# Mutational analysis of a minibinder to a DUF465 domain-containing protein

The target is a DUF465 domain-containing protein from Gammaproteobacteria, and the sequence used may represent a single domain of it.

Target sequence: MYGVRHALAAEFPHFRHAIHRLKHEDPEFARLLAEYDATDKRIYGLERRGLPLPHPQLAALKRRRVALKDRLYRRIDEALGARGP

The binder is a helical miniprotein of 90 residues.

Starting design: MSREEKLRRVARFRRRLVRIARRARRAERRGDREAAERILREAWALFREMEEAHDAEKASGIYPDIAEKIDNLVLYAGLVIHRLEVLRDR

Here is the predicted structure of the unmutated complex.
Amino acid sequence: MYGVRHALAAEFPHFRHAIHRLKHEDPEFARLLAEYDATDKRIYGLERRGLPLPHPQLAALKRRRVALKDRLYRRIDEALGARGP
Amino acid sequence: MSREEKLRRVARFRRRLVRIARRARRAERRGDREAAERILREAWALFREMEEAHDAEKASGIYPDIAEKIDNLVLYAGLVIHRLEVLRDR
Repeated sequence: MYGVRHALAAEFPHFRHAIHRLKHEDPEFARLLAEYDATDKRIYGLERRGLPLPHPQLAALKRRRVALKDRLYRRIDEALGARGP
Repeated sequence: MSREEKLRRVARFRRRLVRIARRARRAERRGDREAAERILREAWALFREMEEAHDAEKASGIYPDIAEKIDNLVLYAGLVIHRLEVLRDR
């Protein structure tokens, strides 16, 4: 059992429906989301081990998580922004 | 609630969201963080109302087209909320 994670839907509850819809409709979004979740799981596992600071692998993973989050947001924005209400 | 009444509620949701979105765009253009906070409270209130209506409609299964209409409004509201949060936190 994992403790608190940075699941994308938990961090952006206003995107819960968008994340669910795009995961099923947009294969690239689904791939990026899986990559984000895997990266987040790795960070969580490393942090639970209490690694000494600084830890280059952990820092690189955190930068990757930020980059993946930005890509996921841009894809949500592109998919939804053009539609209008 | 009848189908016609549900469609009128969707129309009310849409009108409220359009007004919020227009105000949000204006606040973004002006960099008006205090307006963003006020609009954000209204946007979240509407978001929660629409989410509840969507979930109830989806669970009933009676009017899948109405559930889809509300879902689309929820999706757009989420984008408006995100943009307001970015502005507020600048």

The site on the target comprises a loop from F12 to F15, helical residues R16, H17, A18 and R21, a later helical surface bearing Y73, D77, L80, G81 and R83, and the terminal G84 and P85. Helix 3 of the starting binder makes most of the contacts, supported by helices 1 and 2. All structures and binding effects described here come from computation, and none from experiment.

Each variant is built on the running best and compared with it. Mutations always refer to the binder.

## D55F/Y76M/L79V

With D55F/Y76M/L79V, the modelled interface deteriorates. In the starting binder, D55 on helix 2 only grazes target R16 and H17. On helix 3, Y76 lies against target G84 and P85, and L79 against target D77 and L80. The variant cannot be placed reliably, so its contacts are unknown and the loss cannot be assigned to one mutation.

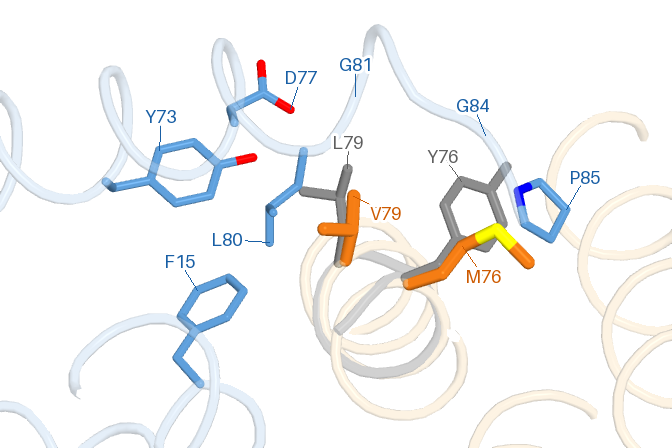
L79V and Y76M, overlaid on the earlier design's pose near target D77, L80, G84 and P85, with old side chains in gray, new ones in orange and target residues in blue. Here and below, any dashes link polar atoms that lie close in one sampled model; some don't hold up in repeat predictions, and the text doesn't count them.

## I81M

I81M is predicted to be strongly deleterious. Binder I81, on helix 3, rests against target H14, whereas the methionine variant has no dependable binding mode. Both side chains are hydrophobic, which suggests that the compact, branched shape of isoleucine matters here.

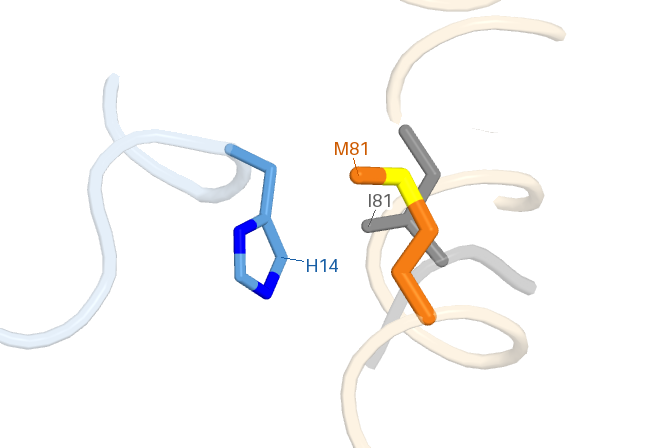
I81M beside target H14.

## L75K/G78I/L79M

Computed binding goes down sharply with L75K/G78I/L79M, and the docking becomes uncertain. Binder L75 sits centrally among target H17, A18, R21 and L80, next to the L79 contact, while binder G78 lightly brushes target H14 and F15. Lysine may bring an unfavorable charge close to the target arginine, and isoleucine may crowd the space left by glycine, but neither effect is isolated.

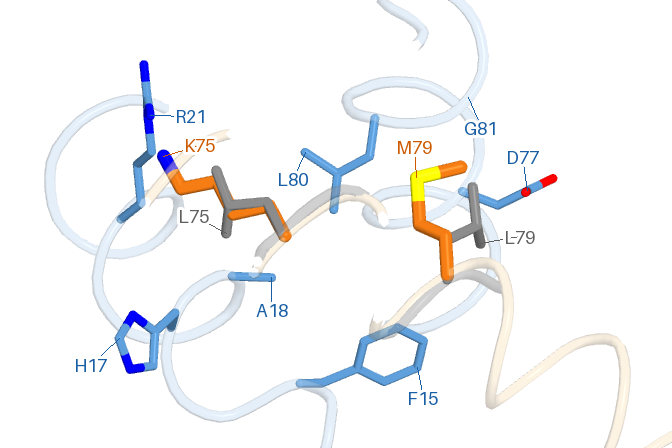
L75K and L79M superimposed on the earlier pose, with target H17, A18, R21, D77 and L80.

## F47R/L73R/R83Y

F47R/L73R/R83Y is predicted to diminish binding greatly. Binder F47 on helix 2 contacts target H14, binder L73 contacts target P85, and binder R83 only skims target Y73 and D77. No reliable complex emerges. Replacing hydrophobic ring contacts with charged arginines is a plausible cause, although the tyrosine may also contribute.

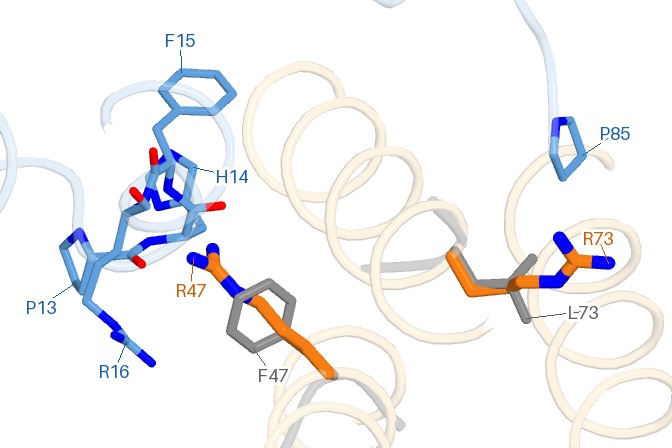
F47R and L73R in the frame of the earlier pose, near target H14 and P85.

## D55V/L79F/E85D

The modelled interface deteriorates markedly under D55V/L79F/E85D, leaving the binder's position unresolved. Binder D55 and E85 are marginal contacts, the latter near target H14. Binder L79 is more closely engaged, so a rigid ring against target D77 and L80 is a likely, though unproven, source of the loss.

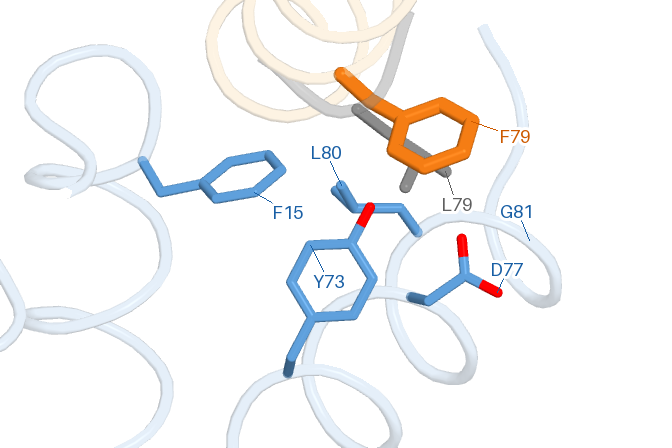
L79F with target F15, Y73, D77 and L80.

## H82Y

H82Y alone is predicted to be highly deleterious. Binder H82, on helix 3, nestles among target F12, H14, F15 and Y73 and forms a hydrogen bond with H14. The tyrosine variant yields no trustworthy pose. Tyrosine is aromatic but longer and lacks the ring nitrogens, so it probably cannot reproduce histidine's fit and bonding geometry.

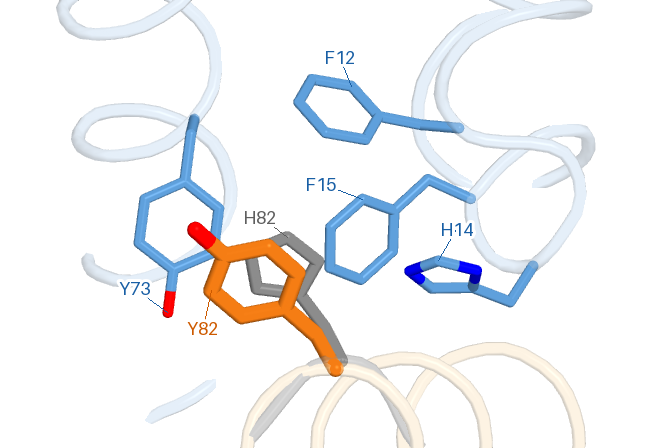
H82Y among target F12, H14, F15 and Y73.

## L79V

On its own, L79V sends computed binding down steeply, with no secure placement of the binder. Valine is shorter than leucine and less favorable in a helix, and it may fail to reach target D77 and L80. The loss exceeds that of D55F/Y76M/L79V, a difference the contacts do not explain.

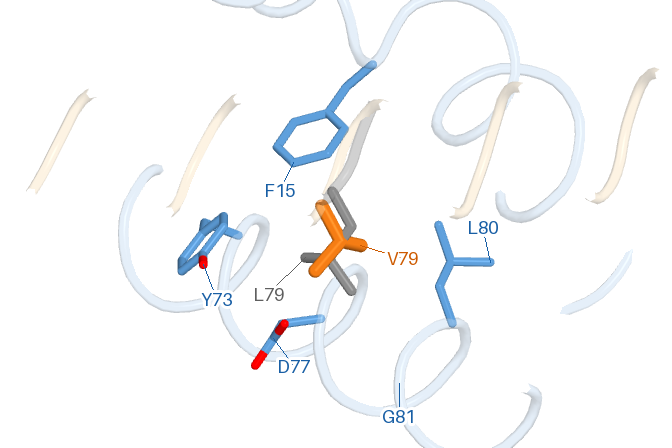
L79V facing target D77 and L80.

## D71V

D71V is predicted to boost binding substantially and becomes the running best. Binder D71, on helix 3, forms a hydrogen bond with target H17 and a salt bridge with target R21. Valine gives up both and packs against H17, while binder H54 loses its contact with that residue. A nonpolar surface seems to suit the histidine ring better, perhaps because the polar bonds do not repay the cost of stripping water from aspartate.

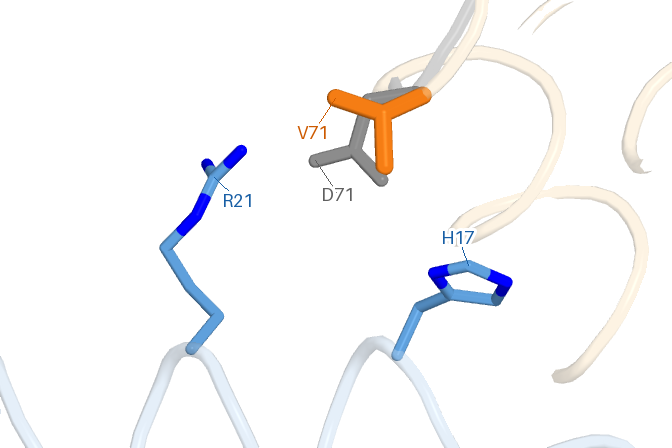
D71V next to target H17 and R21.

## L73I/L79Y

L73I/L79Y is predicted to diminish binding severely. It alters the binder leucine touching target P85 and the one touching target D77 and L80, and the resulting complex is too uncertain to interpret. A poor fit of tyrosine would agree with the earlier losses at binder position 79, but the isoleucine is not tested separately.

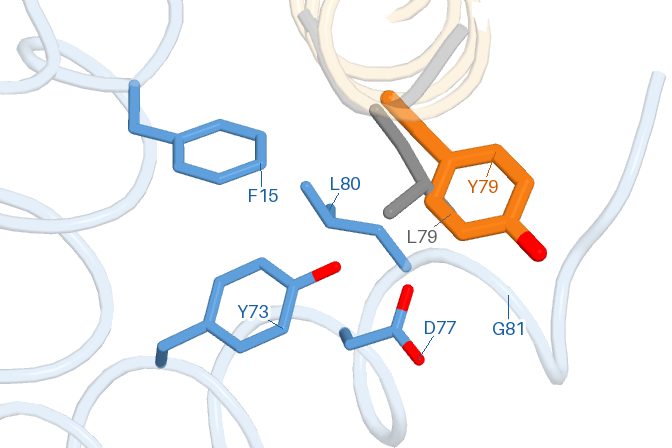
L79Y with target F15, Y73, D77 and L80.

## R14F

Computed binding goes down with R14F. Binder R14, on helix 1, makes only glancing contact with target P85, whereas phenylalanine packs against it. Binder L79 also gains contact with target F15, but binder N72 loses a hydrogen bond to target R83. The added packing apparently does not offset the loss of polar interactions near the target's terminus.

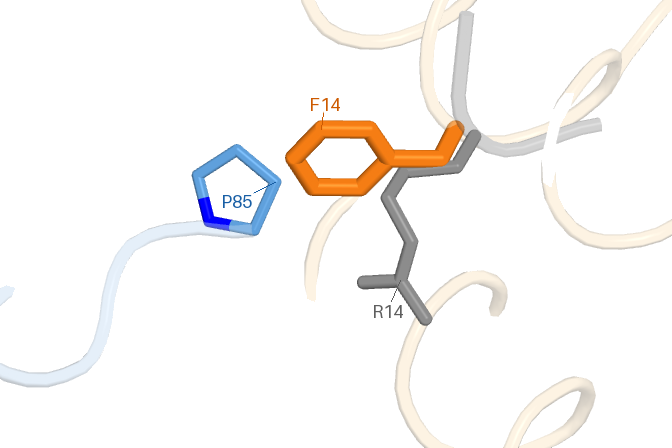
R14F beside target P85.

## E52R/L75M

The modelled interface improves with E52R/L75M, and both mutations join D71V in the running best. Binder position 52, on helix 2, has no persistent target contact before or after. Binder M75 keeps the leucine's partners, target H17, A18, R21 and L80. Binder L79 now reaches target F15, while binder E51 and H82 lose their packing against target H17 and H14, respectively. Flexible methionine may settle better into the site, although an indirect effect of the charge reversal is equally possible.

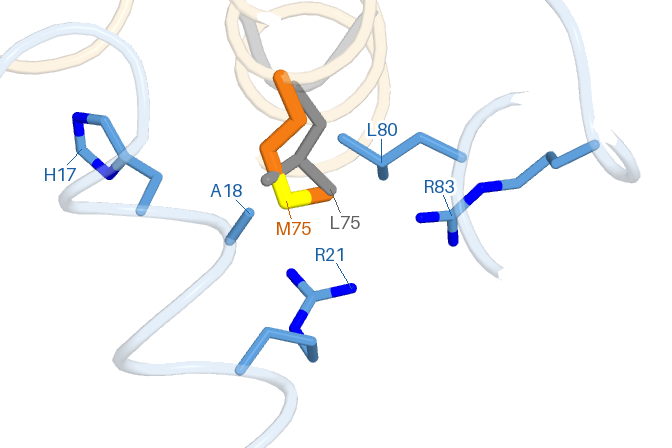
L75M among target H17, A18, R21 and L80.

## D55N

D55N is predicted to be neutral and is not retained. In the running best, binder D55 forms a salt bridge with target R16. Asparagine loses it and only brushes target H17, while binder H82 regains packing against target H14. The salt bridge therefore appears dispensable, or its loss is compensated.

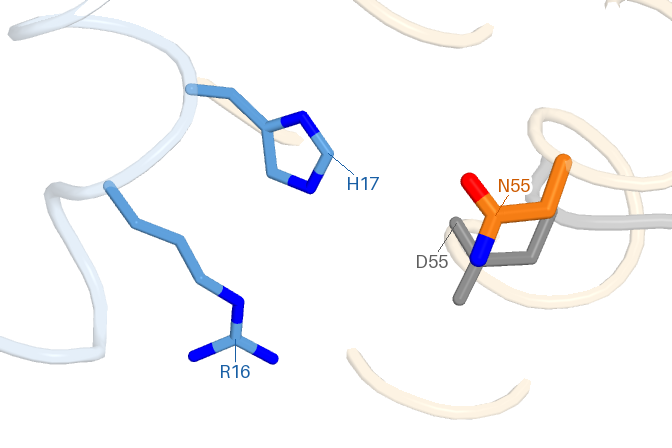
D55N near target R16 and H17.

## H82G

With H82G, the modelled interface deteriorates considerably. Removing the binder's histidine side chain eliminates its packing against target F12, F15 and Y73 and its hydrogen bond to target H14. Binder L79 also loses target F15. New hydrogen bonds from the glycine backbone to target Y73 and from binder N72 to target R21 do not make up for this. Together with H82Y, the result suggests a pocket closely matched to histidine.

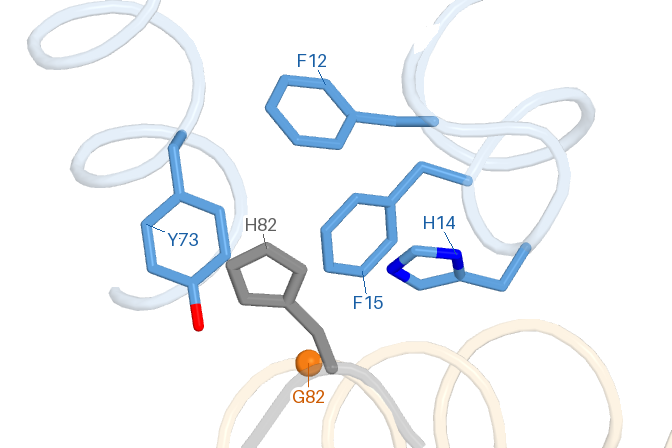
H82G with target F12, H14, F15 and Y73.

## R14Y/M75F/L79F

R14Y/M75F/L79F is predicted to be strongly deleterious. It replaces binder R14, which now hydrogen-bonds to the backbone of target P85, and puts rings at both binder positions bordering target L80. The variant has no well-defined pose. Crowding and the loss of the arginine are both possible explanations.

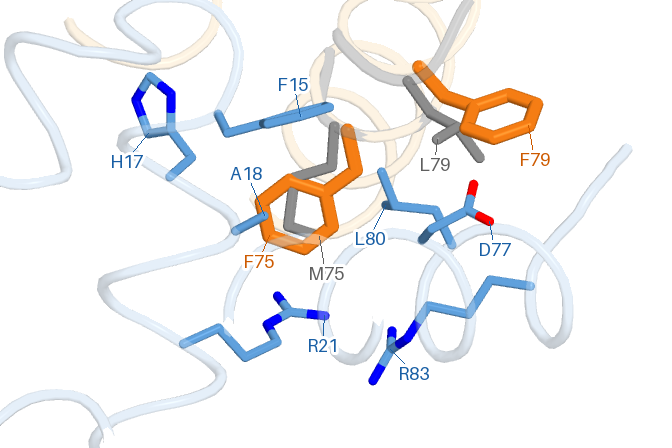
M75F and L79F with target F15, H17, A18, R21, D77 and L80.

## E51W/N72W/M75T

A large drop in computed binding follows E51W/N72W/M75T. Binder E51 on helix 2 pairs with target R16, binder N72 lies loosely near target R21 and R83, and binder M75 supplies central packing. The mutations remove a charge partner, add bulky rings and shorten a core contact. With the docking unreliable, these effects cannot be separated.

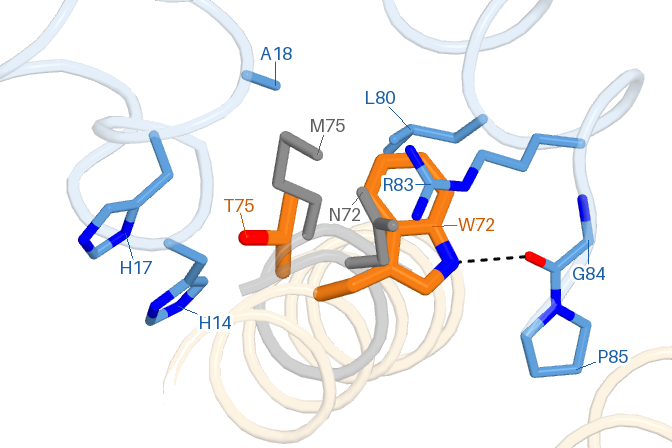
M75T and N72W near target H17, A18, L80 and R83.

## F47T/L73I/L79E

F47T/L73I/L79E is predicted to diminish binding heavily, and no convincing complex is obtained. Threonine removes the binder's ring beside target H14, and isoleucine reshapes the contact with target P85. Glutamate places a negative charge where leucine meets target F15, D77 and L80, so repulsion from D77 may be part of the cause.

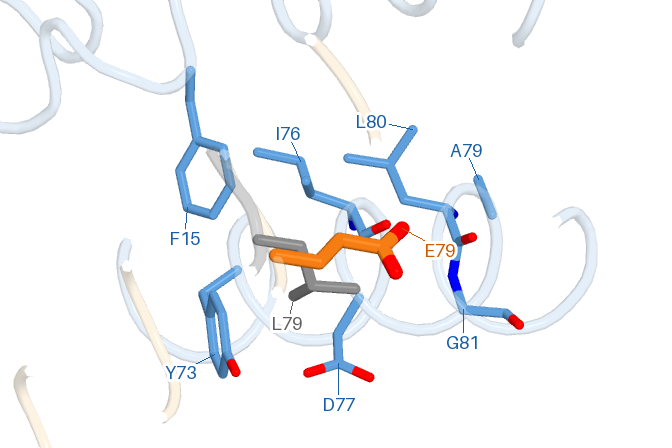
L79E mapped onto the earlier pose, with target F15, D77 and L80.

## E51M/Y76W

The modelled interface deteriorates greatly with E51M/Y76W. Methionine cannot maintain the salt bridge from binder E51 to target R16, and tryptophan may be too large where binder Y76 meets target G84 and P85. The binding mode is uncertain, and either mutation could be responsible.

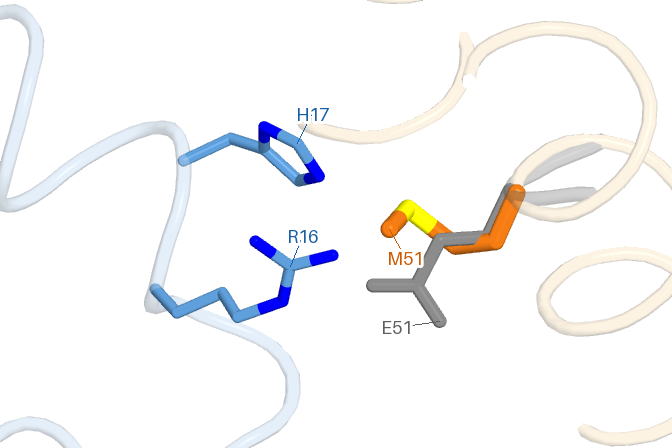
E51M laid over the earlier pose beside target R16 and H17.

## V18I/N72Q/E85M

V18I/N72Q/E85M is predicted to be beneficial, and all three mutations enter the running best. Binder I18, on helix 1, preserves valine's contact with target P85. The longer Q72 forms a hydrogen bond with target R83, which asparagine only grazes, and binder M85 packs against target H14, which glutamate scarcely reaches. Binder E51 and H82 also recover their packing against target H17 and H14, respectively. Closer engagement at the edges may explain the gain, but no single mutation can be credited.

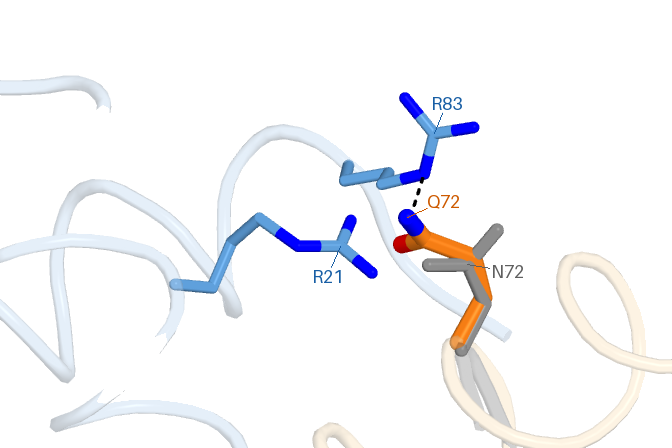
N72Q with target R21 and R83.

## L17P/M75F/L79I

Computed binding goes far down with L17P/M75F/L79I. Proline loses the faint contact of binder L17 with target P85 and may distort helix 1. Binder F75 retains methionine's partners, but binder I79 keeps only target L80, losing F15 and D77. Binder Y76 also loses target G84. Added packing of binder W44 against target P13 and a salt bridge from binder D55 to target R16 are evidently insufficient, though the individual mutations cannot be ranked.

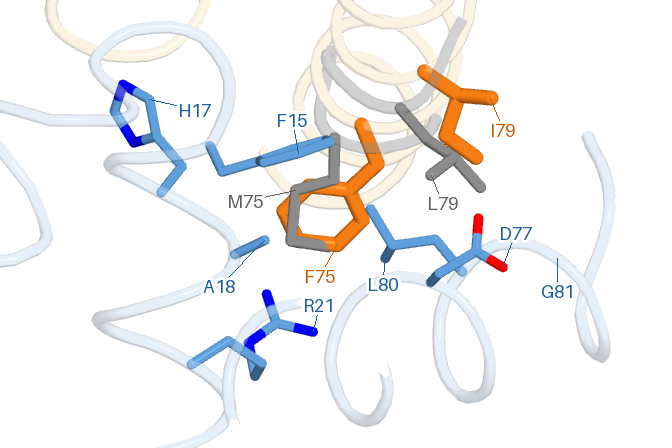
M75F and L79I with target F15, H17, A18, R21, D77 and L80.

## Final design

The best design overall carries V18I/E52R/D71V/N72Q/L75M/E85M. Its predicted binding is far better than that of the starting design, and its interface is modelled with confidence.

Final sequence: MSREEKLRRVARFRRRLIRIARRARRAERRGDREAAERILREAWALFREMERAHDAEKASGIYPDIAEKIVQLVMYAGLVIHRLMVLRDR

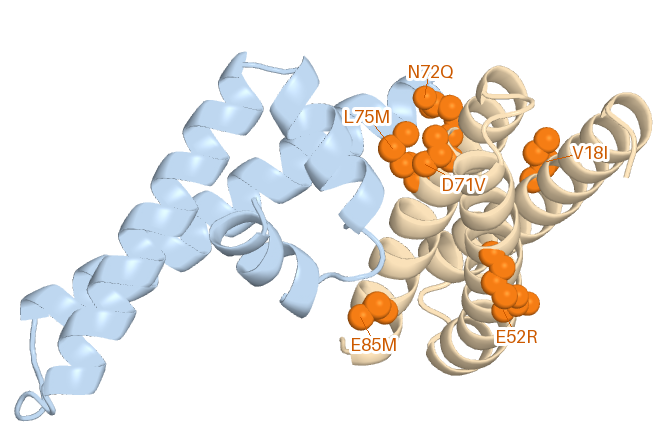
The final complex, with the target in pale blue, the binder in pale orange and side chains that differ from the start as orange spheres.

## What the target wants from a binder

The predictions favor a closely fitted, largely nonpolar face on binder helix 3. The clearest evidence supports valine over aspartate at binder position 71 against target H17, leucine at 79 against target F15, D77 and L80, isoleucine at 81 against target H14, and histidine at 82 in the target's aromatic pocket. Methionine or leucine suits binder position 75, with methionine present in the best design.

Supporting positions are less firmly established. In the final model, binder W44, F47 and M85 surround target H14, binder V74 adds packing against target H17, and binder I18, L73 and Y76 cover target P85. Polar partners complete the interface: binder E51 with target R16, binder E68 with target R21, binder Q72 with target R83, and binder R83 with target D77.

The predictions argue against replacing binder L79, I81 or H82, even with similar residues, and against phenylalanine at binder position 14. Variants that put charges into hydrophobic contacts, add bulky rings to helix 3 or introduce proline into helix 1 also fare poorly, although these changes are tested only in combination. Salt bridges need individual assessment, since removing the one at binder position 55 is predicted to be neutral and trading the one at 71 for packing is predicted to be strongly beneficial.